The target is an ABM domain-containing protein from Sistotremastrum, possibly a single domain of it.

Target sequence: MSASPKKIGGRFTLVAKIIAKAGKEQDVAKYLNAVRLSAISDKEPNCYTYRVNQFQNTFVIFEEYENPEALKFHSQQPDFQAWSKQIPNLVEGTPEVHFFKEQTSKL

Starting nanobody, numbered sequentially along the chain: QVQLVESGGGLVQAGGSLRLSCAASGSTFSDYPMGWYRQAPGKQRDFLAVIQTDGSTAYADSVKGRFTISRDNAKNTAYLQMNSLKVEDTAVYYCAAAEYSPYSPAYWGQGTQVTVSS

A model of the two together, with the target as the first chain:
Amino acid sequence: MSASPKKIGGRFTLVAKIIAKAGKEQDVAKYLNAVRLSAISDKEPNCYTYRVNQFQNTFVIFEEYENPEALKFHSQQPDFQAWSKQIPNLVEGTPEVHFFKEQTSKL
Amino acid sequence: QVQLVESGGGLVQAGGSLRLSCAASGSTFSDYPMGWYRQAPGKQRDFLAVIQTDGSTAYADSVKGRFTISRDNAKNTAYLQMNSLKVEDTAVYYCAAAEYSPYSPAYWGQGTQVTVSS
């Protein structure tokens, strides 16, 4: 079961883990880079962070949004939709997604 | 926030049919893409079918032509019609609801066992 960002309320971070099928690593990287470029653009002003990390066929994406509505808007973008349609072809199982409230170092 | 309960699993002979149901509660069902997945012992959960909010569907190659996903928004229910069942279709079948990506479900049912005997 994935936690919902609505339980956090307000600004939140998201970590996604994706395991590419063997031989599909470059395709996953291509789709995720298109999603990242859209996310960091002026089209998505309430997405504050979108970083794609890769080791072999493992991808970990670190994201930050102002609120759950910003994530919904992100999911509606053309590049996200194109990526989403490819998940069954490119990814082992399903993406693992978790939501967090960022801990601050200042008190 | 969305609760999902599968039903309709059981024992069936190869070549037979079963219809699985997935009852949803807790949120507006019509806003969620719905999917079916299965997991055999020792394997990862495999995608089978998805039905989007506009009714469009997609299937894994292994089940195309044999399985049909549908939804009834008035009853808050998704269905999986499974025909021409094979022994290799034996698994726990899971209903799923997506919130952001139709292929990255946010909510899962507890599963229903389907056993296909030869």

All complexes here are modeled, and every binding outcome is a prediction drawn from them.

Q: The starting nanobody is the incumbent, the best design so far. What do its CDR3 mutations Y100M and Y103N do?

A: The design underperforms badly in silico and is set aside. Binder Y100 lies against target P5, L71, K72 and S75, and binder Y103 against target S84, K85, I87 and P88. Without the rings, the binder cannot be placed reliably, perhaps because broad aromatic faces suit these largely helical patches.

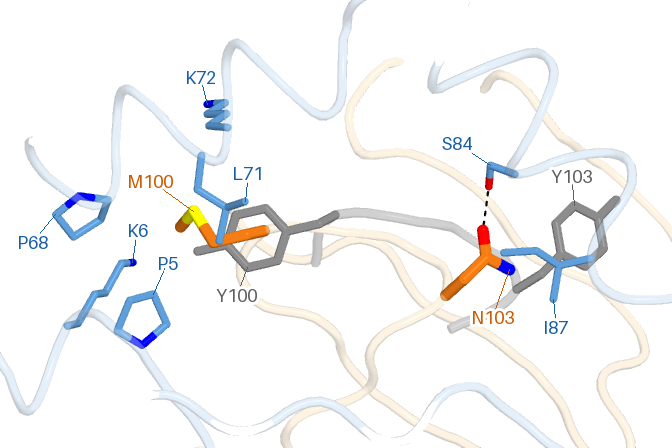
Y100M and Y103N near target L71, K72, S84 and I87, with old side chains gray, new ones orange and target residues blue. Only one of the repeated predictions is pictured each time, with dashes for its possible hydrogen bonds; a bond that most other predictions lack is treated as absent in the text.

Q: How does E99L in CDR3 fare?

A: It is predicted to weaken binding and is dropped. Binder E99 forms a salt bridge with target K6, which leucine cannot do. The modeled placement becomes uncertain, suggesting that the acidic group helps position the loop.

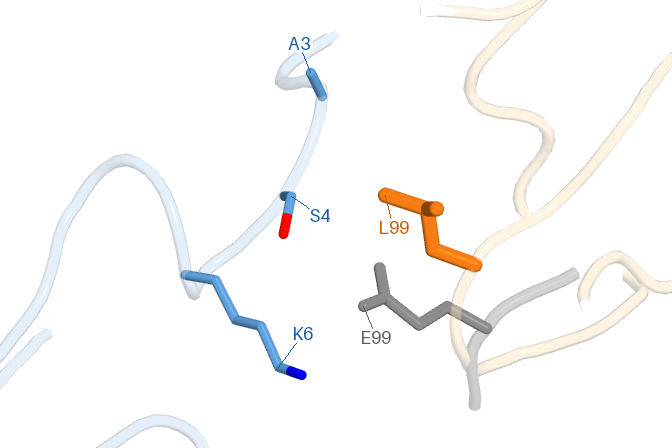
E99L beside target A3, S4 and K6.

Q: What about E99R with Y100F?

A: This design comes out far behind in the prediction. No dependable arrangement emerges. Arginine could repel target K6, while phenylalanine keeps the ring but lacks the hydroxyl. Either change may contribute, and neither is kept.

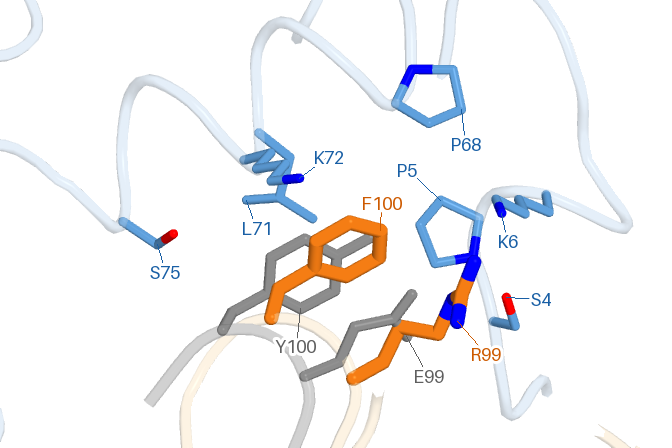
E99R and Y100F near target K6, L71, K72 and S75.

Q: What follows from Y100Q and Y103W?

A: The calculation strongly disfavors them, and the incumbent stands. The binder's position is again unresolved. Glutamine offers target L71 less nonpolar surface, and tryptophan may be awkward beside target I87 and P88, but their effects cannot be separated.

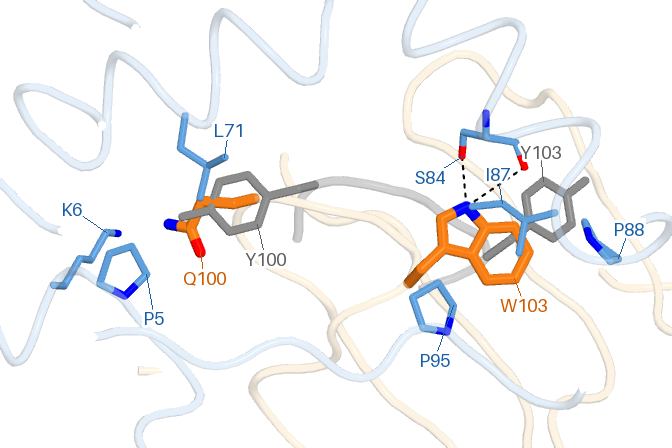
Y100Q and Y103W near target P5, L71, I87 and P88.

Q: How do the CDR3 mutations S101N and S104A compare?

A: They are expected to enhance affinity greatly, and both enter the incumbent. Like the serines, binder N101 touches target F80 and hydrogen-bonds to target S84, while binder A104 rests on target P95. The contact changes lie elsewhere: binder E99 gains target P5 and F99, and binder Y100 trades target K72 for L14. The pair may seat the loop better against the target's nonpolar strand residues.

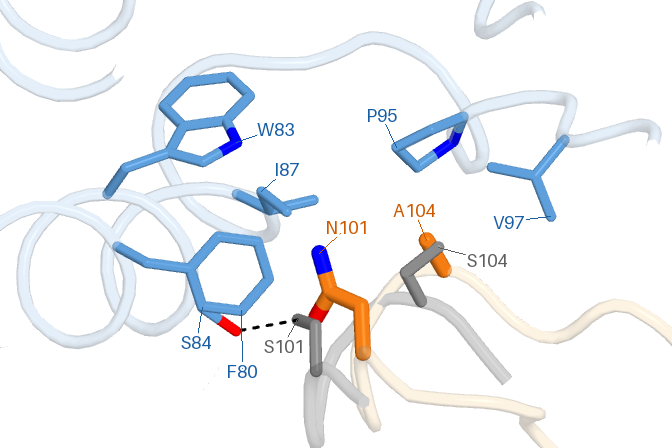
S101N and S104A near target F80, S84 and P95.

Q: What does N101M do to this incumbent?

A: It underperforms by a wide margin in silico, so asparagine stays. Methionine keeps target F80 and reaches target V97, but loses the hydrogen bond to target S84, and the binder docks differently. The site may have little room for a longer side chain.

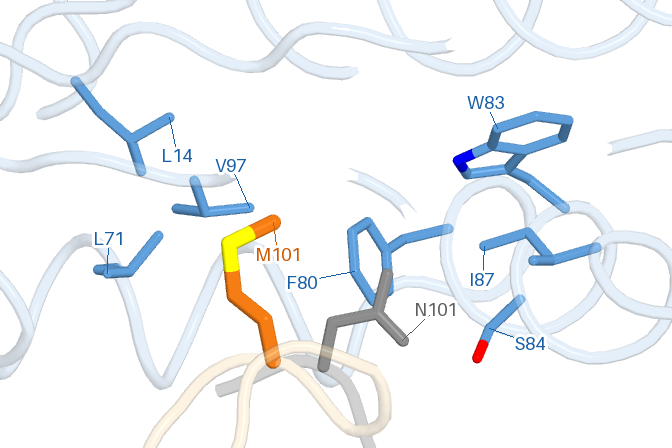
N101M near target F80, S84 and V97.

Q: Where do Y100I and Y103H leave the design?

A: Far behind in the prediction, and both are discarded. Binder I100 retains target L71, S75 and F80 but loses the strand residues L14 and F99. Binder H103 retains target I87 and P88 but loses S84 and K85, and binder E99 leaves target S4. The smaller side chains apparently cannot span what the tyrosines cover.

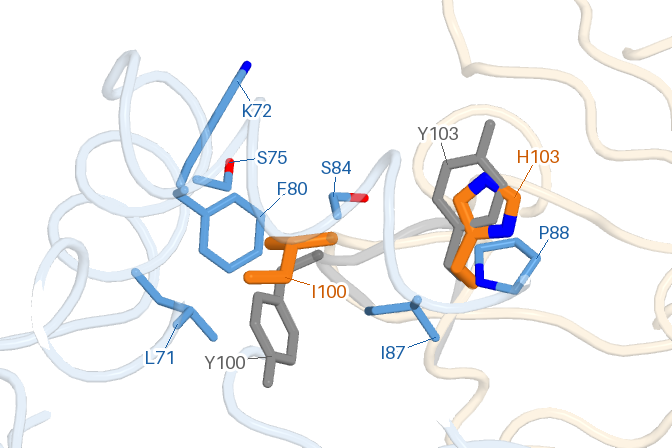
Y100I and Y103H near target L71, F80, I87 and P88.

Q: And Y100P with Y103A?

A: These are predicted to weaken binding sharply and are not kept. The model finds no trustworthy fit. Both rings that cover the target helices are gone, and proline may also distort the CDR3 backbone.

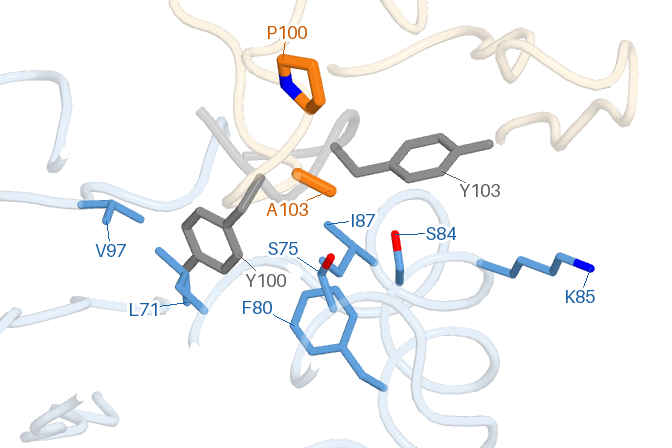
Y100P and Y103A near target L71, F80, S84 and I87.

Q: What happens with D31G in CDR1 and P105L in CDR3?

A: The pair is heavily disfavored by the calculation, leaving the incumbent unchanged. Binder D31 grazes target K6, and binder P105 sits on the target loop residue T94. After mutation, the docking is uncertain. Losing a negative charge near the lysine, or proline's rigidity, could be responsible.

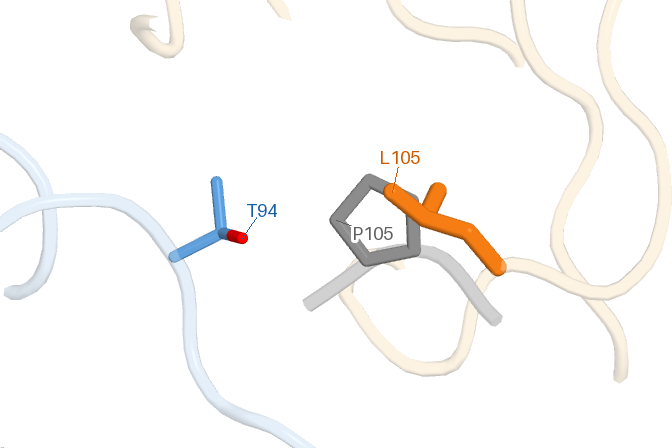
P105L beside target T94.

Q: How does N101S perform alongside A104V?

A: The design underperforms in silico and is dropped. Both positions keep their target partners, yet binder E99 loses target S4, P5 and F99, and binder Y100 returns to target K72. This resembles the starting arrangement, suggesting that these positions influence how their neighbors sit.

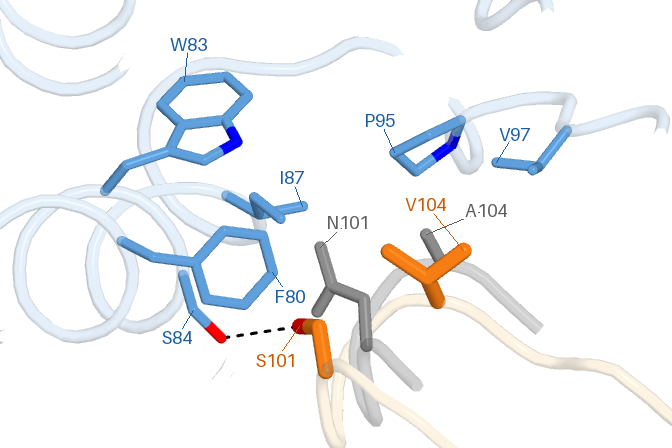
N101S and A104V near target F80, S84 and P95.

Q: What if the same positions take N101Y and A104L?

A: A large reduction in affinity is expected, so N101 and A104 remain. Binder Y101 keeps target F80, adds L71 and V97, and hydrogen-bonds to target E63 instead of S84. Binder L104 leaves target P95 for A3, V97 and F99. These contacts belong to a different binding orientation, possibly forced by the added bulk.

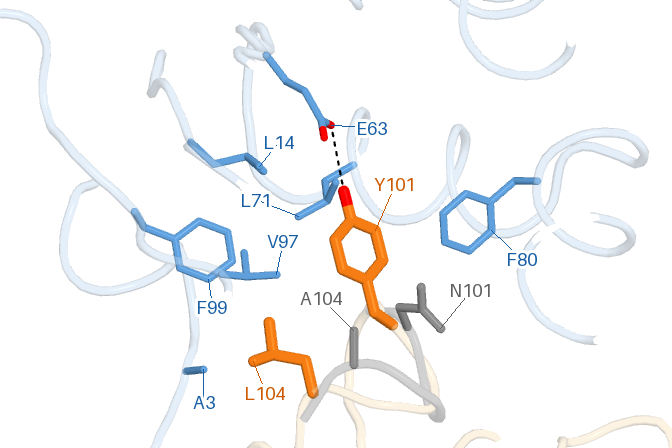
N101Y and A104L near target E63, F80, V97 and F99.

Q: What is the effect of Y32Q in CDR1 with Y103S?

A: The design comes out behind in the prediction and is not adopted. Position 32 loses its faint contact with target K6, and binder E99 loses its salt bridge to that lysine. Binder S103 touches target I87 and hydrogen-bonds to the backbone of target S84, but gives up K85 and P88. The new bond apparently cannot offset the losses.

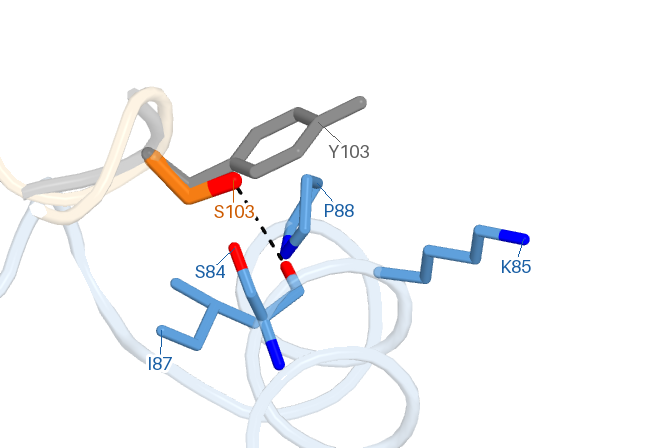
Y103S near target S84, K85, I87 and P88.

Q: How about Y32R in CDR1 and Q52E in CDR2?

A: This design outperforms the incumbent in silico and replaces it. Binder R32 only brushes target S4, where tyrosine brushed K6, and position 52 has no lasting target contact before or after. Binder N101 even loses its hydrogen bond to target S84. The contacts do not explain the gain.

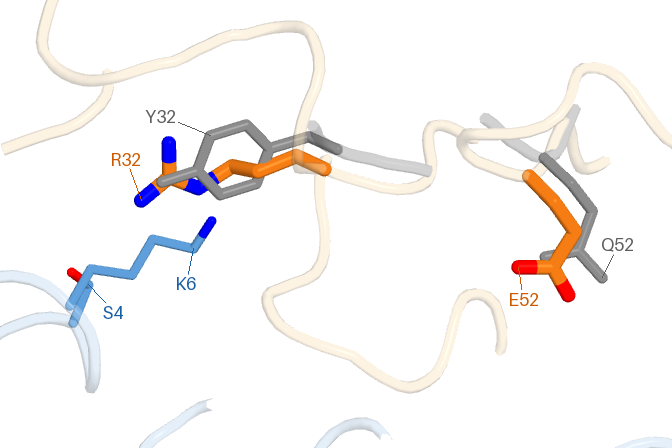
Y32R and Q52E with target S4 and K6.

Q: What comes of Y100L and Y107N in CDR3?

A: The calculation puts them far behind, and both tyrosines stay. Binder L100 touches target L71, K72 and S75 but loses L14, F80 and F99. Position 107 merely shifts a marginal contact from target S4 to A3. Binder N101 regains its bond to target S84, which seems a poor trade for the lost nonpolar packing.

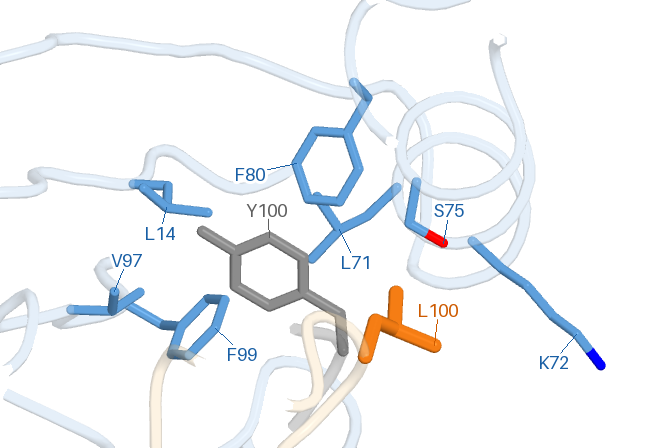
Y100L near target L14, L71, F80 and F99.

Q: What does A106Q in CDR3 do?

A: It is predicted to strengthen binding and joins the incumbent. Alanine scarcely reaches target V97, whereas glutamine lies against target F99 on the same strand. Its extra length probably lets it cover some of that aromatic ring.

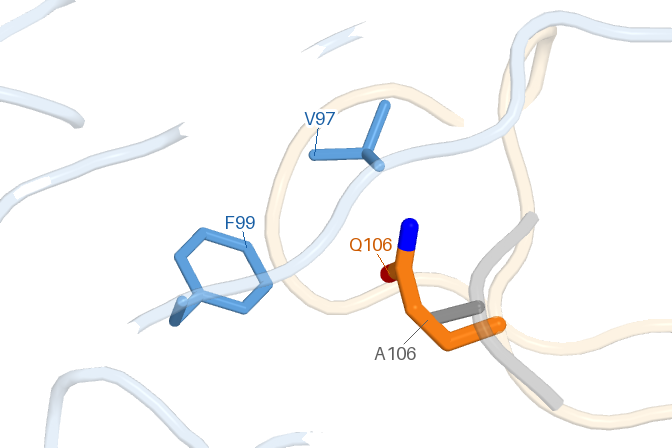
A106Q beside target V97 and F99.

Q: How do E99K and Y103W fare?

A: They underperform severely in silico and are rejected. In the incumbent, binder E99 lies against target S4, P5 and F99, and binder Y103 spans target S84, K85, I87 and P88. The mutant has no reliable placement. A positive charge near target K6, a bulkier ring, or both may be at fault.

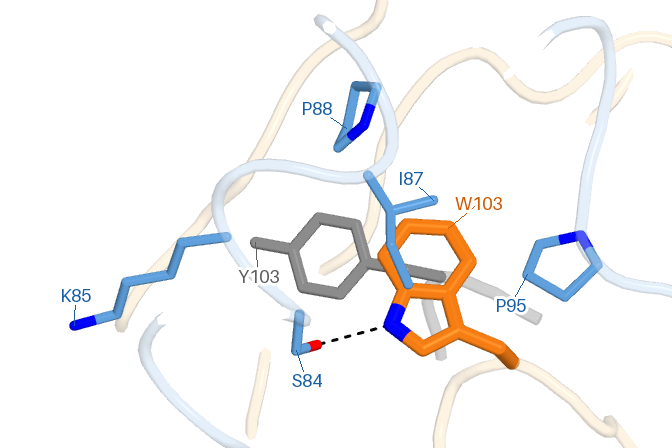
Y103W near target S84, K85, I87 and P88.

Q: What is the result of E99N with N101S?

A: The pair is expected to reduce affinity substantially, and the incumbent holds. Binder N99 exchanges its packing for a hydrogen bond to the backbone of target A3, while binder S101 keeps target F80 and bonds to S84. Binder Y100 gains target S75 but loses L14 and F99, and binder Q106 also loses target F99. Again, added hydrogen bonds seem not to compensate for lost strand contacts.

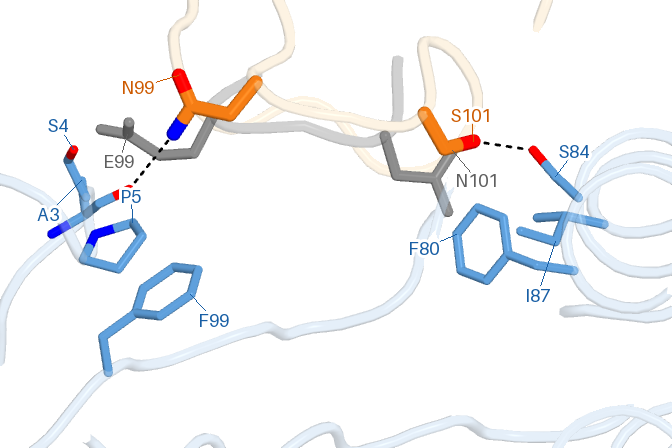
E99N and N101S near target A3, F80, S84 and F99.

The best design overall carries Y32R, Q52E, S101N, S104A and A106Q. It comes out far ahead of the start in the prediction, with a confidently modeled interface.

Final sequence: QVQLVESGGGLVQAGGSLRLSCAASGSTFSDRPMGWYRQAPGKQRDFLAVIETDGSTAYADSVKGRFTISRDNAKNTAYLQMNSLKVEDTAVYYCAAAEYNPYAPQYWGQGTQVTVSS

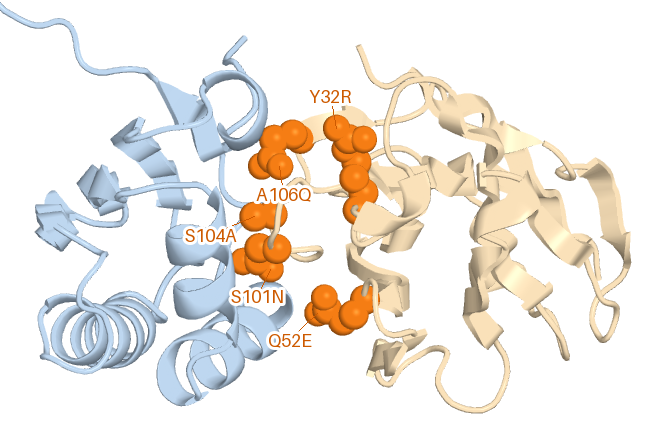
The final complex, with the target pale blue, the binder pale orange and the side chains that differ from the start as orange spheres.

The predictions favor a binder whose CDR3 covers the target's helices and reaches its strands. Tyrosine suits binder position 100, against target L14, L71, F80 and F99, and position 103, against target S84, K85, I87 and P88. Every design replacing either ranks lower, though always with a second mutation present. Glutamate is preferred at binder position 99, against target S4, P5 and F99, while binder D31 supplies the final salt bridge to target K6.

Compact side chains are favored as a pair at binder positions 101 and 104: asparagine on target F80 and alanine on target P95. Glutamine at binder position 106 adds contact with target F99. Binder P105 and the framework residues Y37 and W108 meet target T94, binder F47 rests on target P88, and binder Q44 hydrogen-bonds to target E92. Binder R32 and E52 are favored together for reasons that remain unclear.

The predictions argue against replacing the binder's tyrosines at 100 and 103, losing the acid at 99, adding bulk at 101 and 104, or trading nonpolar packing for isolated hydrogen bonds.